# Side-chain edits in a minibinder for a pseudouridine synthase

The target was a TIGR01621 family pseudouridine synthase from Pseudomonadota, or possibly one domain of it. Its site combined exposed strand residues with neighboring loops.

Target sequence: MPMYEVLIDTNDFLLINKFPGVSFHSETETGLAAQLKADLQLPELYPVHRLDKVTSGLIIFGKTLAFTRHIGAQFENHQVRKLYVALADKRPSKKQGWIKGDMEKGRRGSWKLSSSMTNPAITQFTSASIRAGLRAFFLYPHTGKTHQLRVAMKSLGSPILGDTLYYPKNVPAPLLQTPVERTYLHAAALSFQWQERVHTYVLWPRQGDLFLNINWHQALISHSQPWMTWVLDAIELGHHDQPMLSAAS

Starting minibinder, 70 residues: SEIDEAFDRFDKDTPRLMAAIEEGSPKAPEALRLFEEFQKALIQFAYNPTKENKDAAESAAERLEAVLDQ

All structures and binding outcomes here were predicted from models of the complex, and none was measured.

At the start, binder helix 1 lay against target strand residues W98, K100 and I122 and reached the loop around P226. Helix 2 met the same loop and extended toward target H142 and H78. Each design was made from, and compared with, the parent sequence, meaning the best one so far.

## Helix 2 across the strands and loops

The first design changed I to F at position 43, where isoleucine had rested against target H78, W98, I122 and H142. It was a poorer predicted binder, and isoleucine stayed. Phenylalanine kept most of those neighbors and reached target T143, but lost W98. A rigid ring probably fitted beside that tryptophan less well than a branched aliphatic side chain.

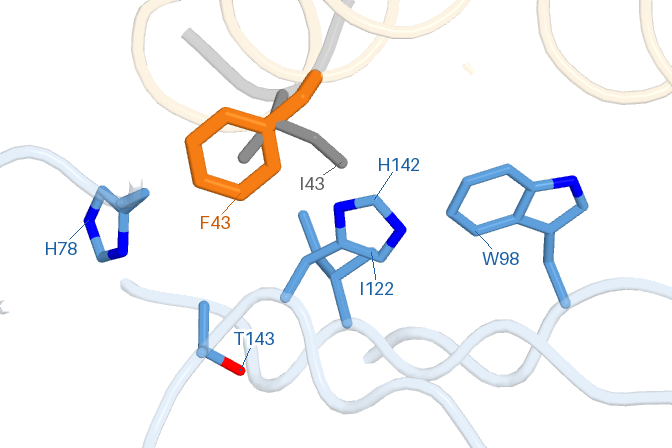
I to F at binder position 43, with the old side chain in gray, the new one in orange, and target H78, W98, I122, H142 and T143 in blue. In every panel, a dashed line is a polar contact in that particular model; the text follows the consensus of the predictions, so the two can differ.

An edit of L to A at position 32 shortened a side chain that had leaned on target P226. Predicted affinity was higher, and A32 entered the parent sequence. Alanine made no lasting target contact, so the contacts alone did not explain the gain. Removing bulk may have let neighboring residues settle against the loop.

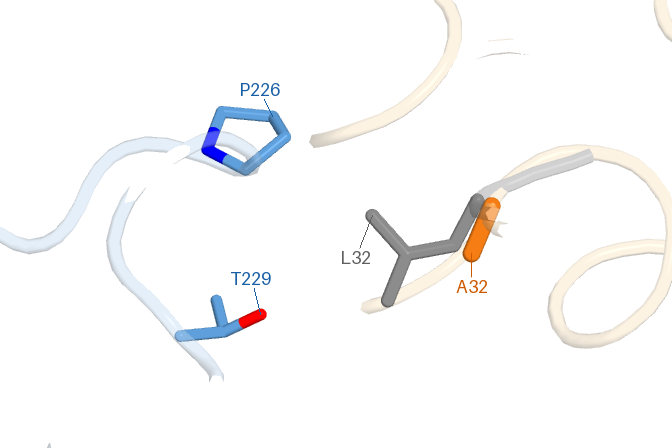
L to A at binder position 32, with target P226 and T229.

Next came F to D at position 35, whose ring had lain against target P226 and W227. This design was expected to be a much weaker binder and was dropped. Aspartate only grazed P226 and lost W227. The likely cost was twofold: nonpolar packing disappeared, and a charge sat beside a hydrophobic surface.

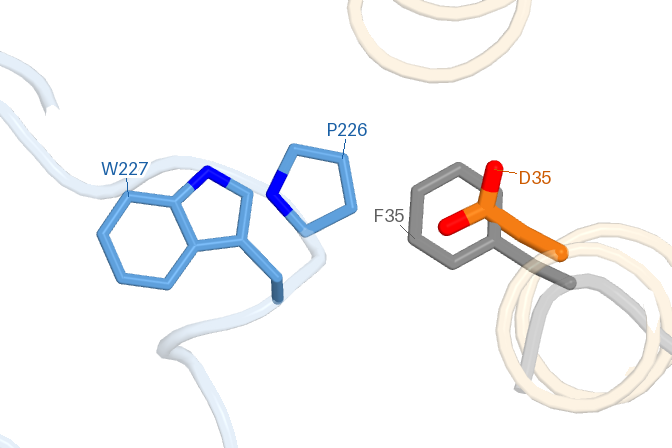
F to D at binder position 35, with target P226 and W227.

The edit of E to N at position 37 involved a residue with no persistent target partner. It was predicted to be neutral, and E37 remained. Asparagine also stayed clear of the target, which probably explained why removing the charge mattered little.

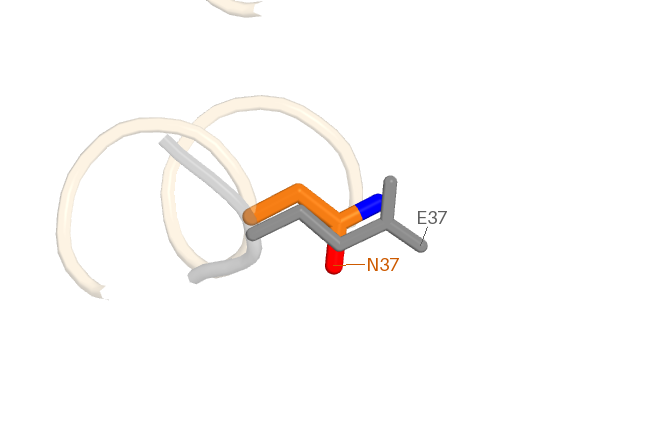
E to N at binder position 37, with no target residue near enough to draw.

Another design changed E to Y at position 36. The glutamate had formed a salt bridge with target R81 at the start, but only brushed it in the parent sequence. Predicted affinity was about the same, and the edit was not kept. Tyrosine lay against R81, as aromatic rings often do with arginine, perhaps exchanging one modest interaction for another.

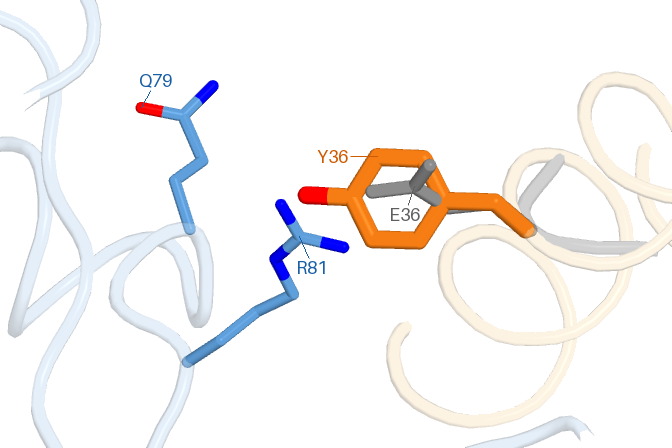
E to Y at binder position 36, with target Q79 and R81.

Changing A to W at position 46 replaced a methyl group in light contact with target M117, P120 and I122. The design was far less likely to bind, by the model, and A46 stayed. The model gave no reliable placement from which to read new contacts. The indole was plausibly too large for the available space.

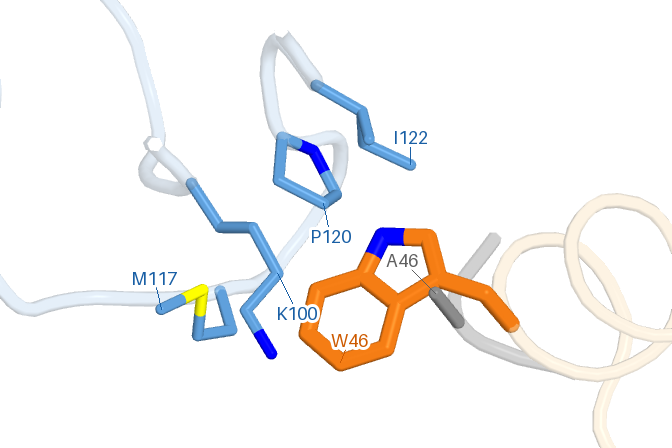
A to W at binder position 46, with target K100, M117, P120 and I122.

## Helix 1 at the target's P226 loop

On helix 1, M to N at position 18 altered a residue that had rested on target P226. The edit was predicted to be deleterious and was set aside. Asparagine still touched P226, so no lost partner accounted for the result. Its shorter, polar side chain may have covered the proline less effectively.

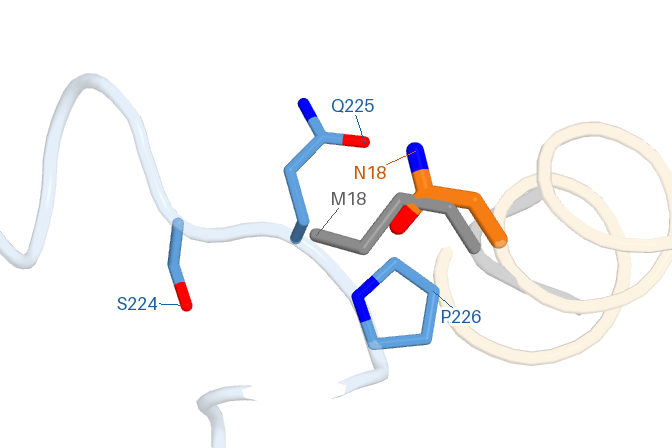
M to N at binder position 18, with target S224, Q225 and P226.

The adjacent edit was L to Y at position 17, where leucine had also met target P226. Predicted affinity was much lower, leaving the parent sequence unchanged. Tyrosine retained that contact, and the cause was not evident. A long ring ending in a hydroxyl may have been hard to accommodate between the binder helices and the loop.

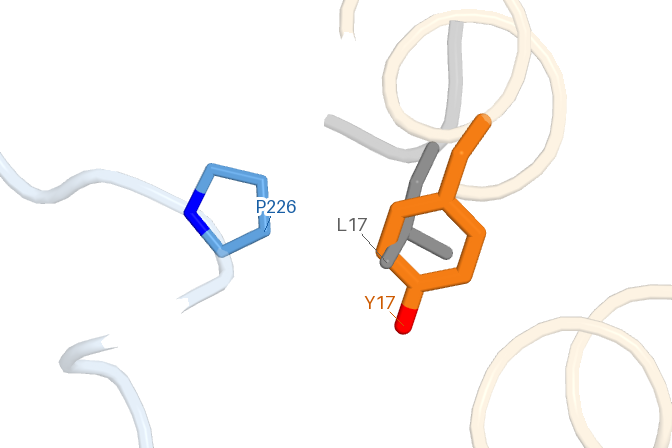
L to Y at binder position 17, with target P226.

One design combined L to V at position 17 with M to Q at position 18, replacing two residues that had touched target P226. It was expected to be a stronger binder, and both edits were carried forward. Both new residues still met P226. Compact valine may have fitted more easily, while glutamine offered a polar tip with more reach than asparagine. Neither edit was tested alone, so the gain belonged to the pair.

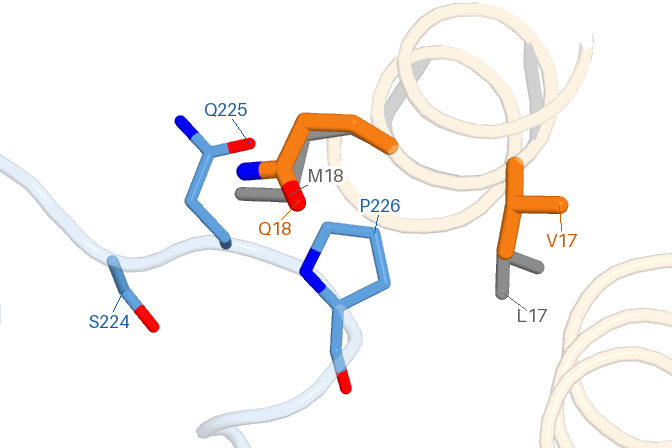
L to V at binder position 17 and M to Q at position 18, with target S224, Q225 and P226.

## Helix 2 near target H78 and I122

The edit of Y to L at position 47 removed a tyrosine that had hydrogen-bonded to target N119 and lain against N119, P120 and T143. The design was a better predicted binder and became the parent sequence. Leucine nestled among target H78, P120 and I122, while binder I43 lost its contact with H78. A better nonpolar fit apparently outweighed the missing hydrogen bond.

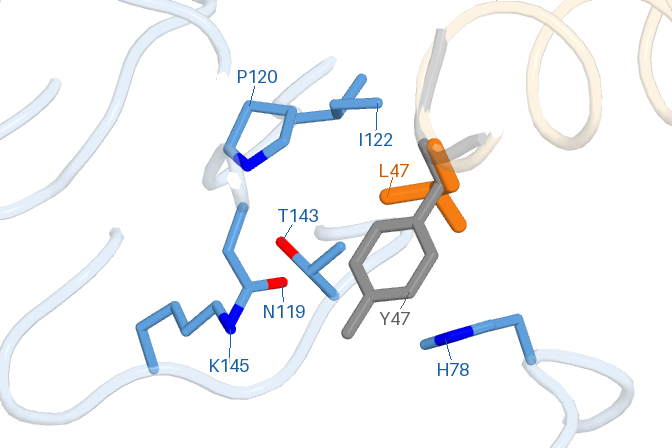
Y to L at binder position 47, with target H78, N119, P120, I122, T143 and K145.

With L47 in place, I to W at position 43 replaced a residue touching target W98, I122 and H142. This edit was predicted to be strongly deleterious and was discarded. Tryptophan contacted target H78, I122 and H142 but lost W98; elsewhere, binder Q18 gained contact with target Q225. As with phenylalanine, the result suggested that an aromatic ring could not occupy the space beside W98.

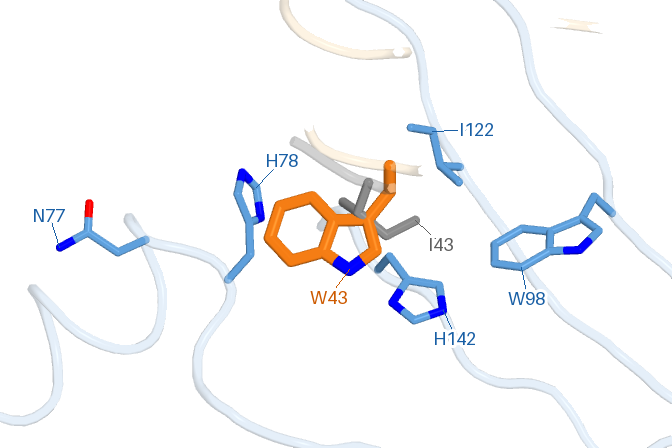
I to W at binder position 43, with target N77, H78, W98, I122 and H142.

## Both helices, from target P226 to W98

A design paired D to N at position 13 with Q to M at position 18. D13 had no stable target contact, while Q18, in the current parent sequence, touched target P226 and hydrogen-bonded to the backbone of S224. Predicted affinity was essentially unchanged, and neither edit was retained. N13 stayed off the target, methionine spread across target S224, Q225, P226 and T229, and the salt bridge from binder E36 to target R81 was lost. Broader packing may have offset the lost polar interactions.

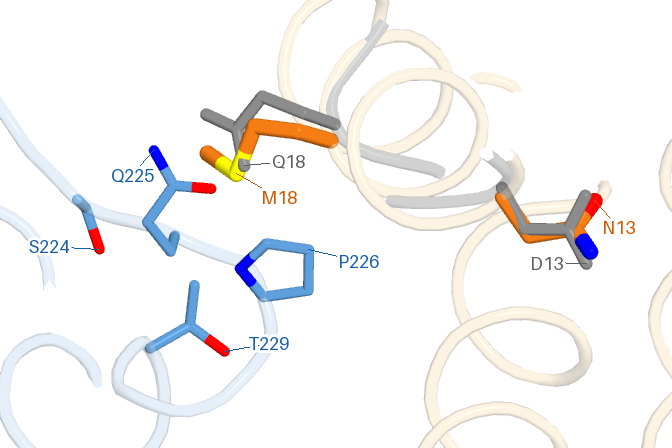
Q to M at binder position 18 and D to N at position 13, with target S224, Q225, P226 and T229.

Changing F to Y at position 35 added a hydroxyl to the ring that lay against target P226 and W227. The design was about as likely to bind, by the model, and F35 stayed. Tyrosine preserved both contacts. Set beside the aspartate result, this suggested that the aromatic surface was the useful feature.

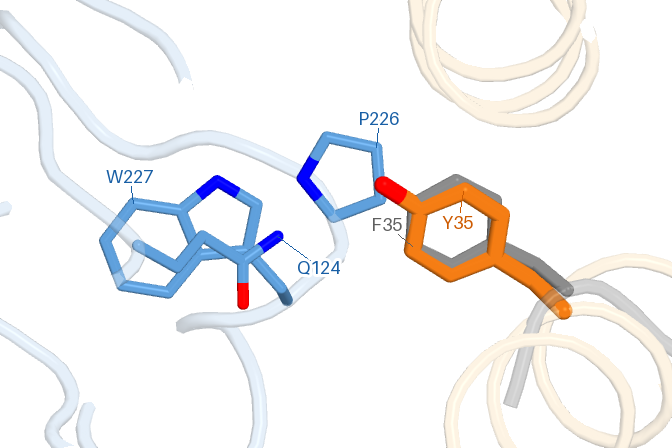
F to Y at binder position 35, with target P226 and W227.

Another pairing joined Q to W at position 18 with I to N at position 43. Glutamine had engaged the target's S224 backbone and P226, and isoleucine had met target W98, I122 and H142. The design was a far poorer predicted binder and was not kept. W18 covered target S224, Q225, P226 and T229 without the hydrogen bond. N43 touched and hydrogen-bonded to target H142 but lost W98 and I122. That lost nonpolar packing was a plausible cause, although the two edits could not be separated.

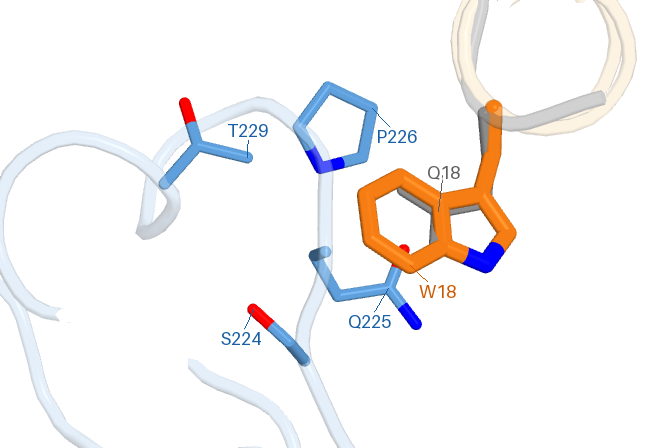
Q to W at binder position 18, with target S224, Q225, P226 and T229.

The edits P to A at position 15 and I to V at position 43 were also made together. Proline had no regular target partner, whereas isoleucine had touched target W98, I122 and H142. The pair was predicted to be neutral, and the parent sequence stood. A15 remained away from the target, and valine kept W98 and H142 while losing I122. A smaller branched residue therefore seemed tolerable, though alanine, which suits helices better than proline, could have masked a cost.

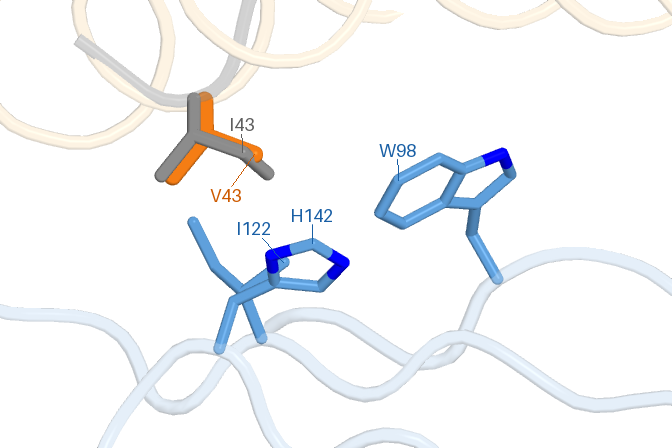
I to V at binder position 43, with target W98, I122 and H142.

## The whole interface

The best design carried L to A at position 32, L to V at position 17, M to Q at position 18 and Y to L at position 47. It was expected to be a much stronger binder than the start, and its interface was modeled with confidence.

Best sequence: SEIDEAFDRFDKDTPRVQAAIEEGSPKAPEAARLFEEFQKALIQFALNPTKENKDAAESAAERLEAVLDQ

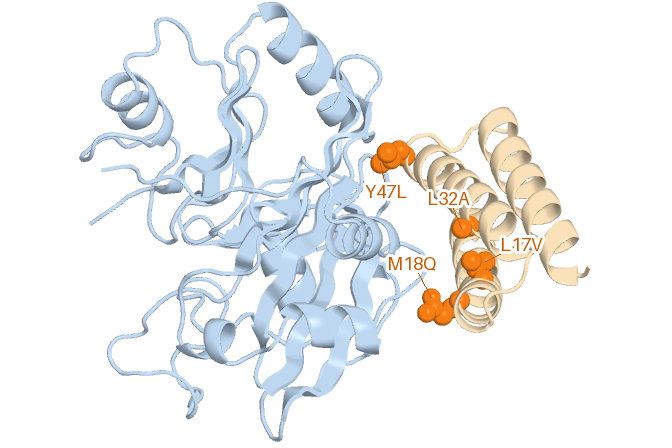
The final complex, with the target in pale blue, the binder in pale orange, and side chains that differ from the start as orange spheres.

The predictions favored nonpolar contact with two target patches. At P226 and W227, they favored an aromatic residue, F or Y, at binder position 35, supported by a compact aliphatic residue at 17, a long, flexible Q or M at 18, and a small residue at 32. Around target W98, I122 and H142, they favored a branched aliphatic residue at binder position 43; every design in which that position lost W98 had lower predicted affinity. Leucine at binder position 47 extended this patch to target H78 and P120.

Several contacts present in both the starting and best designs went untested: binder F7, F10 and D11 with target W98, binder D4 with target K100, binder T14 with target P226, and binder Q39 with target Q124 and H142. Binder position 36 accepted either E or Y opposite target R81. The predictions argued against aspartate at binder position 35, asparagine at 18, and bulky aromatic residues at 17, 43 and 46.